The starting design is a 93-residue minibinder that sits against a largely helical surface of salmolysin, from Stappiaceae, using its strands, a loop and its first helix.

Target sequence: MHDLDRKLGTLFSDIARFRRILFDQLATEYDLTHVQVFLLNHLHKDDGLTQTDLASRMDIGTVTISGLVDRLEAKGYVERRPDDKDRRAKRVWLTPKMQEVWKKIGESMRQMNEVTFEGVDESDIEHLITTLRKARQNLQGRLSGTGA

Starting design: MSKLRVIDIEVEEIGDRYIVTIIFFEGGSLEVIFRRNPSPGSDKLVDIVVEGLSREQQDIVMNILMEAYDKLESGELSVKEFAEFVRREINRR

The two are predicted to dock like this:
Amino acid sequence: MHDLDRKLGTLFSDIARFRRILFDQLATEYDLTHVQVFLLNHLHKDDGLTQTDLASRMDIGTVTISGLVDRLEAKGYVERRPDDKDRRAKRVWLTPKMQEVWKKIGESMRQMNEVTFEGVDESDIEHLITTLRKARQNLQGRLSGTGA
Amino acid sequence: MSKLRVIDIEVEEIGDRYIVTIIFFEGGSLEVIFRRNPSPGSDKLVDIVVEGLSREQQDIVMNILMEAYDKLESGELSVKEFAEFVRREINRR
Repeated sequence: MHDLDRKLGTLFSDIARFRRILFDQLATEYDLTHVQVFLLNHLHKDDGLTQTDLASRMDIGTVTISGLVDRLEAKGYVERRPDDKDRRAKRVWLTPKMQEVWKKIGESMRQMNEVTFEGVDESDIEHLITTLRKARQNLQGRLSGTGA
Repeated sequence: MSKLRVIDIEVEEIGDRYIVTIIFFEGGSLEVIFRRNPSPGSDKLVDIVVEGLSREQQDIVMNILMEAYDKLESGELSVKEFAEFVRREINRR
């Protein structure tokens, strides 16, 4: 089983890294990096988060989050607004410009998946999704039990 | 108290990127992807992947990395000197 264990570890890390690099190359047309899209995805799901909320959700340091938000604001993709209930807290909101770009991000993600699974039947992809969901649940369960 | 000890630093130049990987004694790791020779005003930080570091530890390391990156891009440091600078600065804390 040493060979299988090594193959799985390498496959997980390589696929994740290659997809990050490929996505960044595809996203350059929109002046975005992978980590910037990762942040924007959190706002797309739940707009108006504070920078502290973003840091917590992304598990990335607050200084790094601040720099990412600065860059995105300079591009007109997000804006900071004072929180209605705590004027000292600033919340980060997607702009209308970014809402339009988000549709194009979806096309880039579709393109990456087409490249990733070229030559793979749709039924095998569906089976893979099921298997990976189980694997994710197993790992999340172990971490939740340990962290509880 | 939360002292970081560097086991290994690897810097890989691939195309228009530097990929920096740092492994810490307690099993934590940080992978940071920077653009190499970015146009003025373009993004420097492409990606960051963290395991086993608190957000405070990440901020310390990222501040050191950003300083070292600026020195690398100005020509003040070679890639080897970048890694030595980062190791030294992390271990000093």

All structures here are computed, so every effect on binding is a prediction rather than a measurement.

Binder strand 4 runs through the middle of the site, where V46 pairs backbone to backbone with target V35, D47 forms a salt bridge with target R20, and I48 rests against target I60. Binder E31 also pairs with target R20, while binder R17 and R35 pair with target D24. The loop carrying binder D43 reaches target R71 and K75, and helix 1 lays R55, Q58 and D59 along the target stretch from A55 to V63.

The first mutant is D43E/Q58R. Binder D43 forms salt bridges with target R71 and K75 and a hydrogen bond with target Q36, while Q58 hydrogen-bonds to the backbone of target D59 and G61. The pair makes predicted binding far weaker. The binder can no longer be placed reliably, so neither substitution can be singled out. The starting design remains the parent sequence, the best so far and the base for the next mutant.

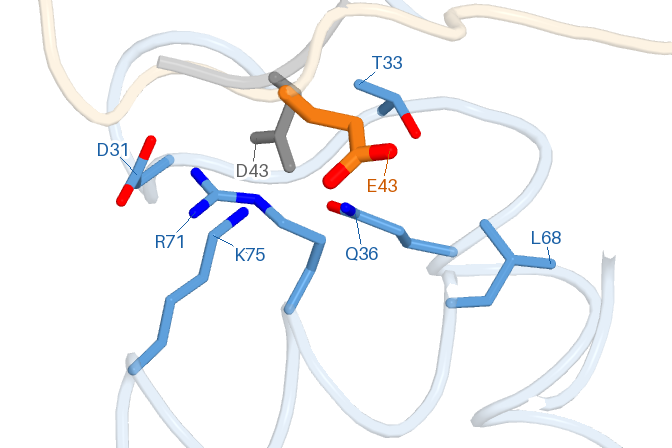
D43E overlaid on the parent's pose, with the old side chain gray, the new one orange, and target residues including Q36, R71 and K75 blue. Each close-up shows one of several predicted models, with close polar atoms joined by dashes; only those that persist from model to model count as bonds in the text.

R17T/D59L replaces the strand 2 arginine paired with target D24 and the helix 1 aspartate that hydrogen-bonds to the backbone of target T62 and V63. Our model estimates that it diminishes binding. T17 only grazes target I21, L59 keeps just a nonpolar contact with target V63, and binder R55 and Q58 lose part of their hold. The missing polar contacts probably outweigh a new backbone hydrogen bond from L45 to target T33.

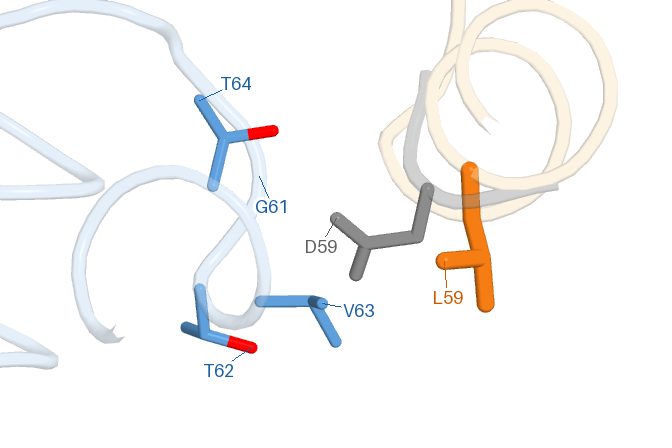
D59L beside target G61, T62, V63 and T64.

R17W/D43Q changes the same partner of target D24, along with the aspartate facing target R71 and K75. With both in place, modeled binding is far weaker than for the parent sequence. No dependable pose emerges, plausibly because both positions give up a charge that complements the target.

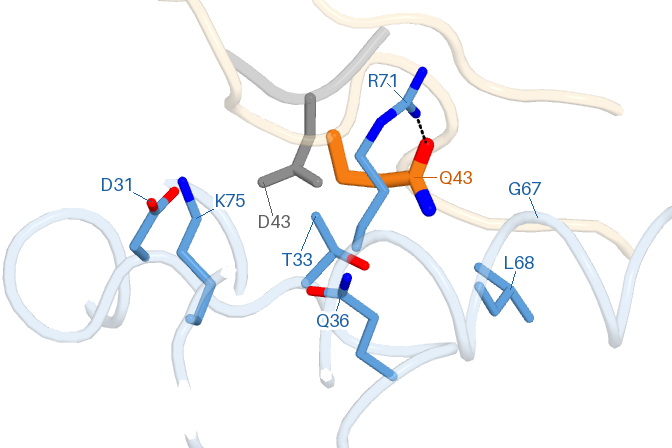
D43Q among target T33, Q36, R71 and K75.

D43E/N63Q lengthens that loop acid and a helix 1 asparagine that only brushes target V63. This mutant should bind less tightly than the parent sequence. E43 retains the hydrogen bond to target Q36 and the salt bridges to target R71 and K75, while Q63 makes no lasting contact. The contacts do not readily explain the decline.

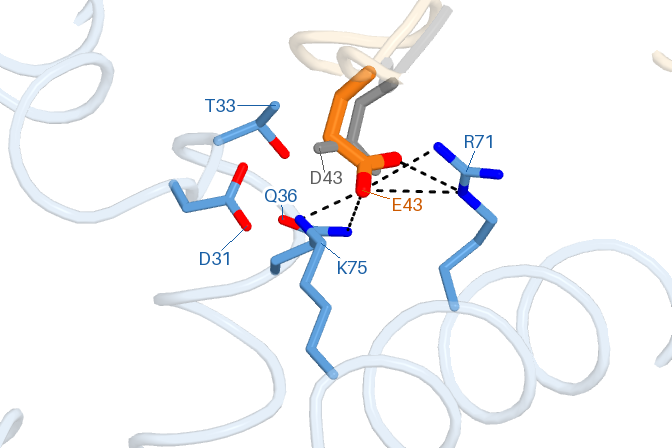
D43E with target D31, T33, Q36, R71 and K75.

In L45K/V50F/Q58A, loop residue L45 starts out lightly touching target T33, V35, T64 and L68, V50 skims target D59, and Q58 lies against target I60. The substitutions make computed binding much weaker, leaving no trustworthy pose. Alanine cannot supply glutamine's side-chain hydrogen bonds, and lysine may suit its partly nonpolar surroundings poorly.

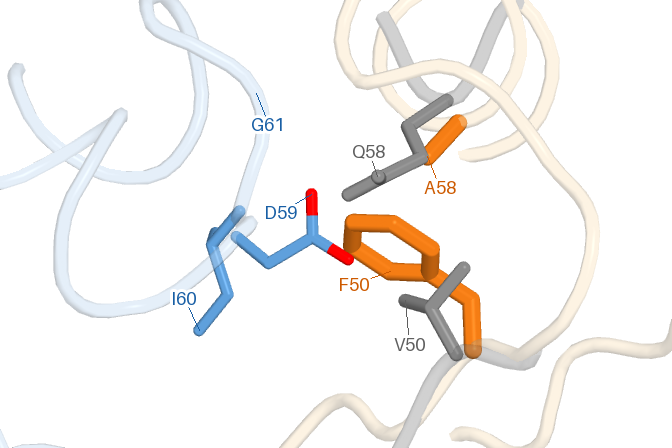
Q58A and V50F overlaid on the parent's pose, near target D59, I60 and G61.

D47N/Q58I alters the aspartate that pairs with target R20 and hydrogen-bonds to target H34, plus the glutamine holding the backbone around target I60. The model estimates a large loss of binding and finds no convincing placement. Asparagine lacks the charge and isoleucine lacks the amide, and either absence could matter.

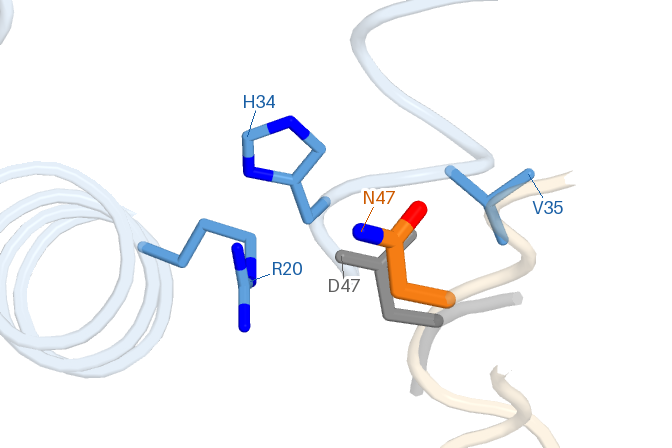
D47N next to target R20, H34 and V35.

S42K/D43W/D47H replaces a loop serine at the edge of target R71 and the aspartates serving target R71, K75 and R20. With these in place, predicted binding is far weaker than for the parent sequence. The pose is unresolved, but removing acids and adding a lysine probably works against these basic patches.

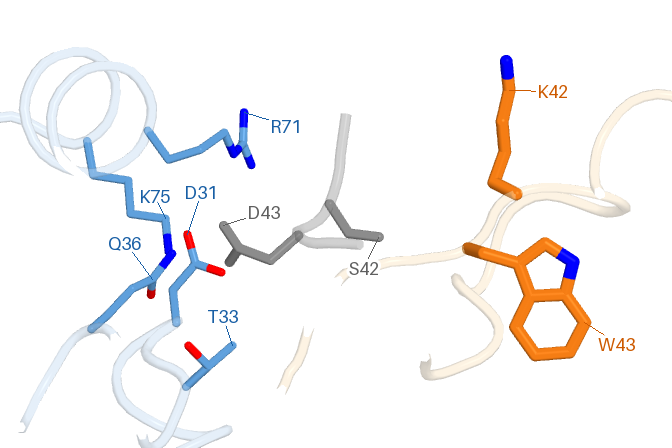
D43W and S42K overlaid on the parent's pose, near target Q36, R71 and K75.

D43Q/D59E/F85Y changes the partner of target R71 and K75, the aspartate against target G61 and V63, and a helix 2 residue with no stable target contact. The mutant should bind far less tightly than the parent sequence. Without a reliable pose, the lost charge at 43 and the longer reach at 59 are only candidate causes.

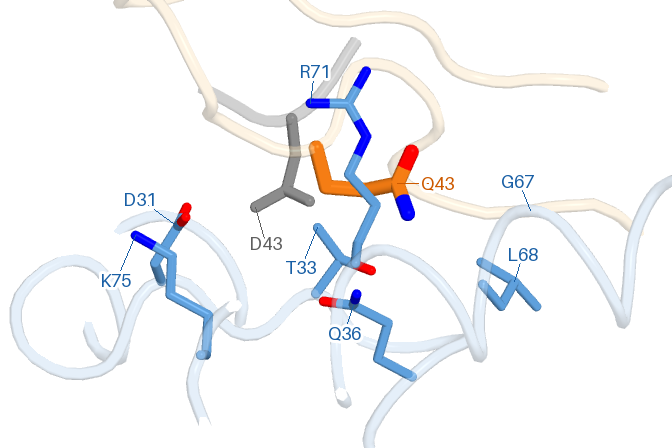
D43Q with target D31, Q36, R71 and K75 around it.

S42R/Q58R puts arginines in place of the serine near target R71 and the glutamine lying on target I60. It makes modeled binding much weaker, and the binder has no well-defined position. R42 might repel target R71, and R58 might overshoot the backbone groups that glutamine reaches.

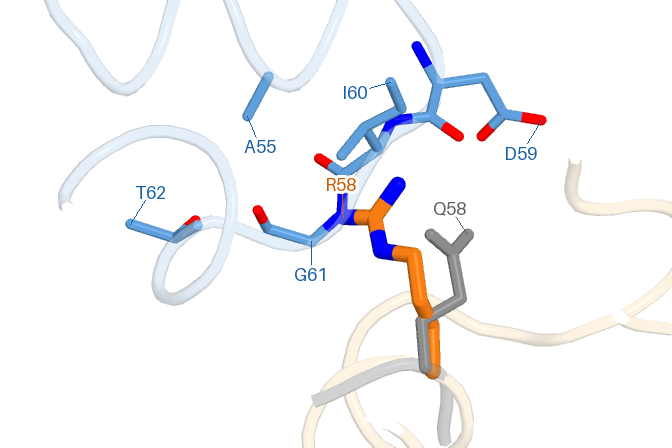
Q58R overlaid on the parent's pose, beside target D59, I60 and G61.

I14Y/D43N/V49Y changes a strand 1 residue without a persistent contact, the acid facing target R71 and K75, and a strand 4 valine resting on target R20. Our model estimates sharply diminished binding and cannot settle on a pose. Asparagine keeps aspartate's size without its charge, which may matter, though the bulky tyrosines could also be responsible.

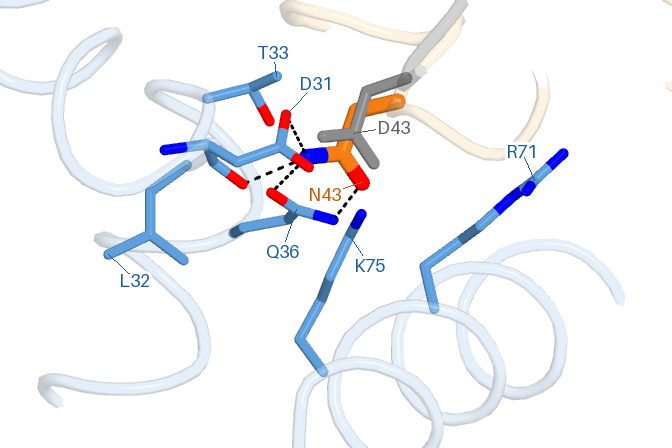
D43N among target T33, Q36, R71 and K75.

D47G/R55G removes the side chain paired with target R20 and the one stretched across target A55, S56, I60 and G61. With both glycines in place, binding is expected to be far weaker than for the parent sequence. No clear pose remains. Besides giving up contacts, glycine may loosen both the strand and the helix.

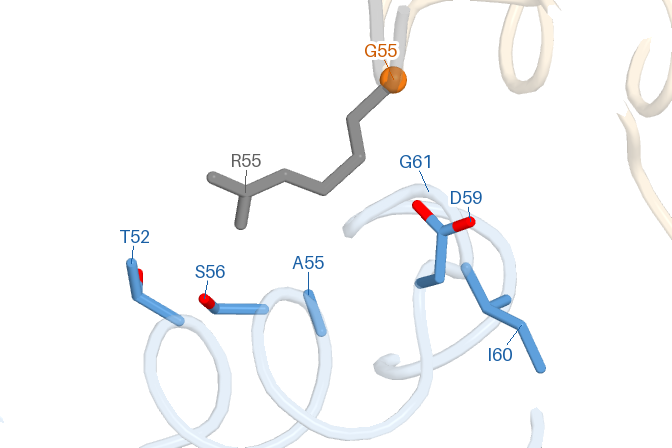
R55G opposite target A55, S56, I60 and G61.

In G41I/V46M/R55Q, G41 and V46 use their backbones to hydrogen-bond with target R71 and V35 respectively, and R55 covers the patch around target I60. The mutant should bind less tightly than the parent sequence. The backbone bonds survive and M46 adds contact with target T33. Q55 hydrogen-bonds to the backbone of target A55 but no longer covers target S56 or I60, which may account for the loss.

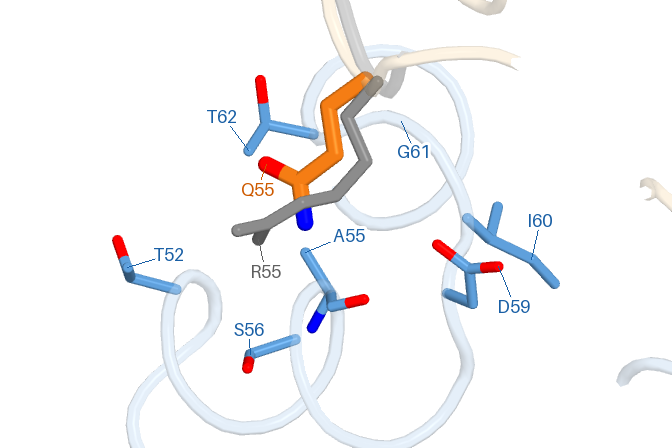
R55Q beside target A55, S56, I60 and G61.

D43I/D47G/R55P replaces the acids paired with target R71, K75 and R20, and the arginine over target I60. It makes predicted binding far weaker, with no credible placement. The lost salt bridges and a proline within helix 1 are both plausible contributors.

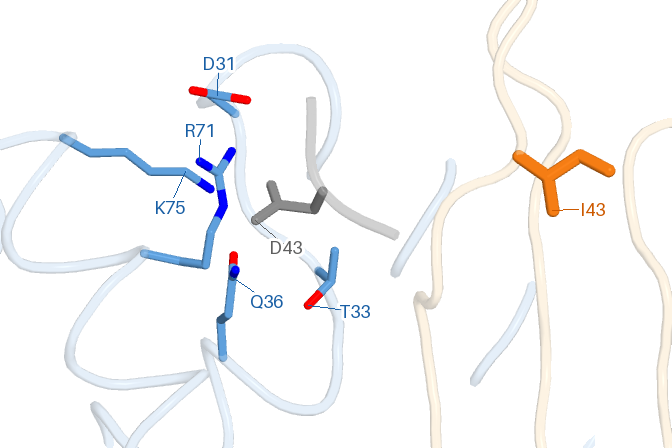
D43I overlaid on the parent's pose, near target Q36, R71 and K75.

D16G/N63K changes a loop aspartate with no regular target contact and the asparagine that brushes target V63. Our model estimates that it boosts binding, and it becomes the parent sequence. Neither new residue holds the target, but binder I14 now meets target F18, the G15 backbone hydrogen-bonds to target Q25, and binder R17 leans on that same glutamine. D47 stops resting against target H34. Glycine may let the loop settle closer, although the two substitutions are not separated.

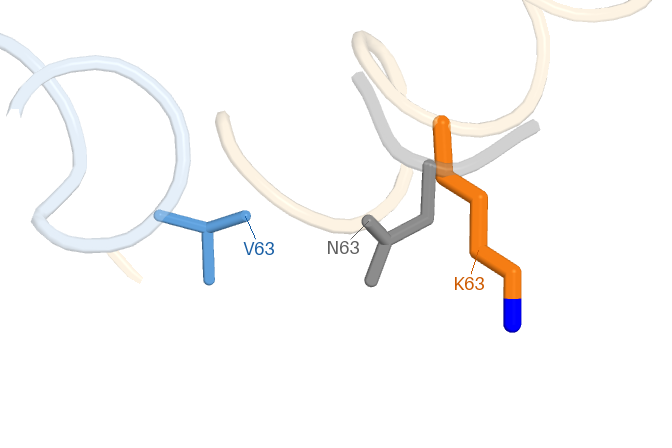
N63K near target V63.

I19L/G27E alters a strand 2 isoleucine lying against target R17 and I21, and a loop glycine with no sustained contact. With these in place, computed binding is about the same as for the parent sequence, which is retained. L19 still touches target R17, but both it and binder I14 lose target I21, suggesting that those particular contacts are expendable.

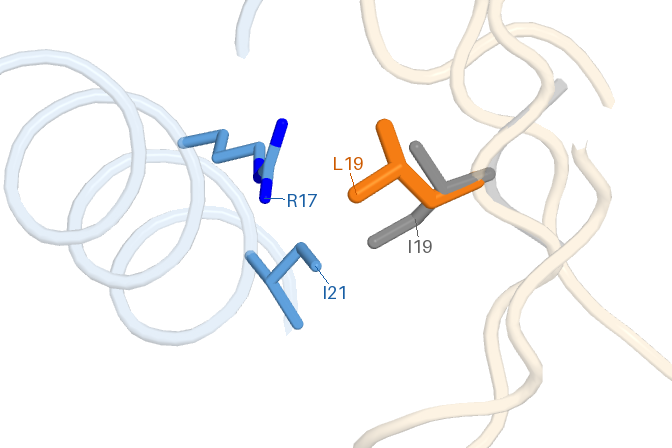
I19L beside target R17 and I21.

D43E/Q58M/D59M lengthens the acid facing target R71 and K75 and replaces the polar helix 1 residues lying on target I60, G61 and V63. The mutant should bind much less tightly than the parent sequence. Its pose is uncertain, but methionine's inability to reproduce the hydrogen bonds of Q58 is one possible cause.

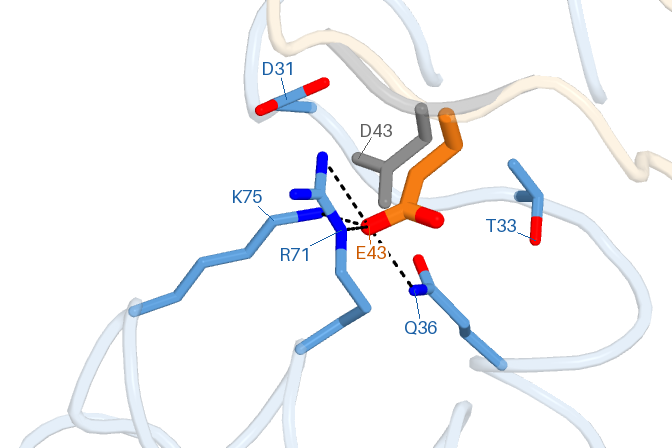
D43E surrounded by target T33, Q36, R71 and K75.

R17L/I19L changes two strand 2 residues. In the current parent, binder R17 touches target I21 and Q25, pairs with target D24 and hydrogen-bonds to target T28, while I19 lies on target R17 and I21. The substitutions make predicted binding far weaker. L17 keeps only target I21 and L19 only target R17. Binder I14 loses target F18, G15 loses target Q25, and E31 loses its salt bridge to target R17, though D47 regains target H34. Since I19L is tolerated alongside G27E, R17L is the likelier cause, perhaps because nothing replaces the arginine's polar contacts.

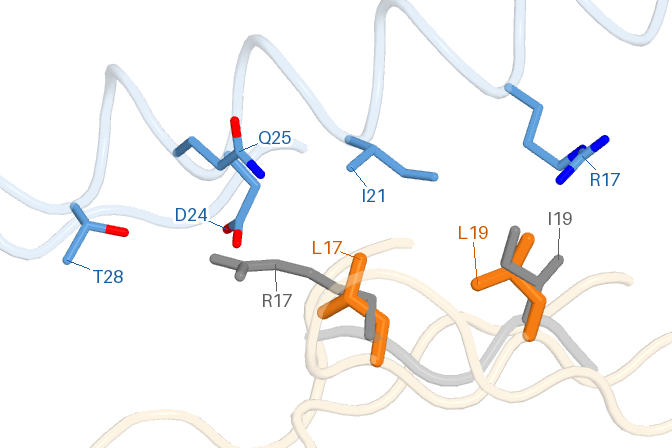
R17L and I19L facing target R17, I21, D24, Q25 and T28.

I19L/F24A/G27E changes the isoleucine on target R17 and I21, along with F24 in strand 2 and G27 in the following loop, neither of which consistently touches the target. Our model estimates that it boosts binding, and all three substitutions are carried forward. None of the new residues holds the target itself. Instead, binder Y18 moves against target I21 and D24 and hydrogen-bonds to the latter. Binder R17 gives up its salt bridge to target D24, I14 loses target I21, and G15 loses its bond to target Q25. Because I19L/G27E alone changes little, F24A appears to make the difference in this background. Removing its ring may let strand 2 sit differently and present the tyrosine.

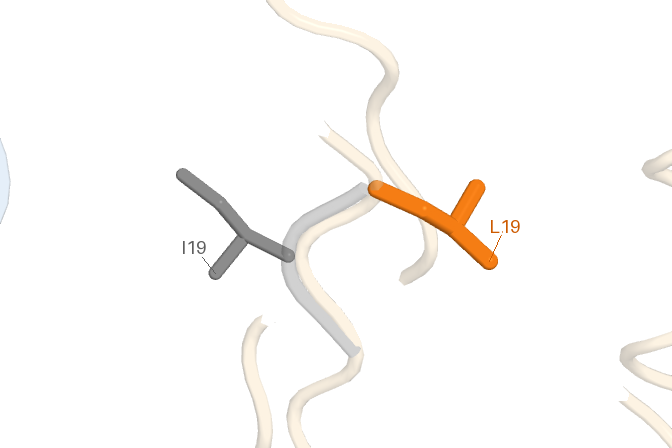
I19L, with the previous binder overlaid on the new pose and no target residue close enough to draw.

The best design overall is therefore D16G/I19L/F24A/G27E/N63K, which has a confidently modeled interface and is predicted to bind far better than the start.

Final design: MSKLRVIDIEVEEIGGRYLVTIIAFEEGSLEVIFRRNPSPGSDKLVDIVVEGLSREQQDIVMKILMEAYDKLESGELSVKEFAEFVRREINRR

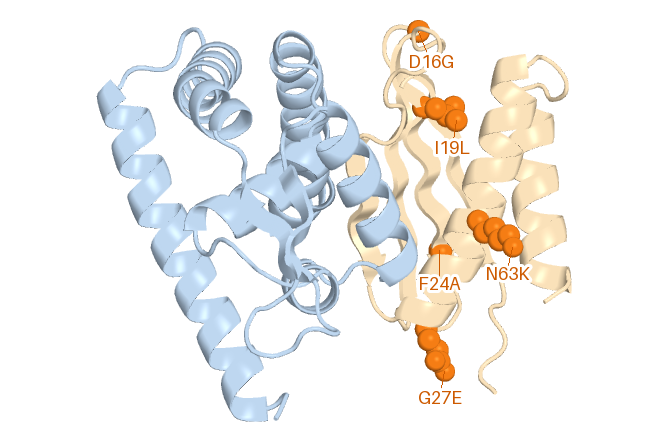
The whole final complex, with the target pale blue, the binder pale orange and side chains that differ from the start as orange spheres.

The predictions favor a binder that matches this target's charges and exposed backbone. That means aspartate at binder 43 for target Q36, R71 and K75, acids at 31 and 47 for the patch formed by target R17 and R20, and arginine at 35 for target D24. The backbone of binder 45 and 46 should stay bonded to target T33 and V35. Around target I60, the favored binder set is a nonpolar I48, a long R55, a hydrogen-bonding Q58 and a short, acidic D59. Every mutant that changes 43, 47, 55, 58 or 59 is predicted to bind worse, even with conservative replacements, although each carries other substitutions too.

The predicted gains arise along the target helix from R17 to Q25, apparently through substitutions that reposition their neighbors. That surface favors nonpolar side chains at binder 14, 20 and 33, against target F18, R17 and I21 respectively. It also favors a strand 2 residue that can both cover the helix and bond to target D24, first binder R17 and in the best design Y18. The predictions argue against removing that polar partner without a replacement, neutralizing the interface acids, or putting glycine or proline into the contacting parts of strand 4 and helix 1.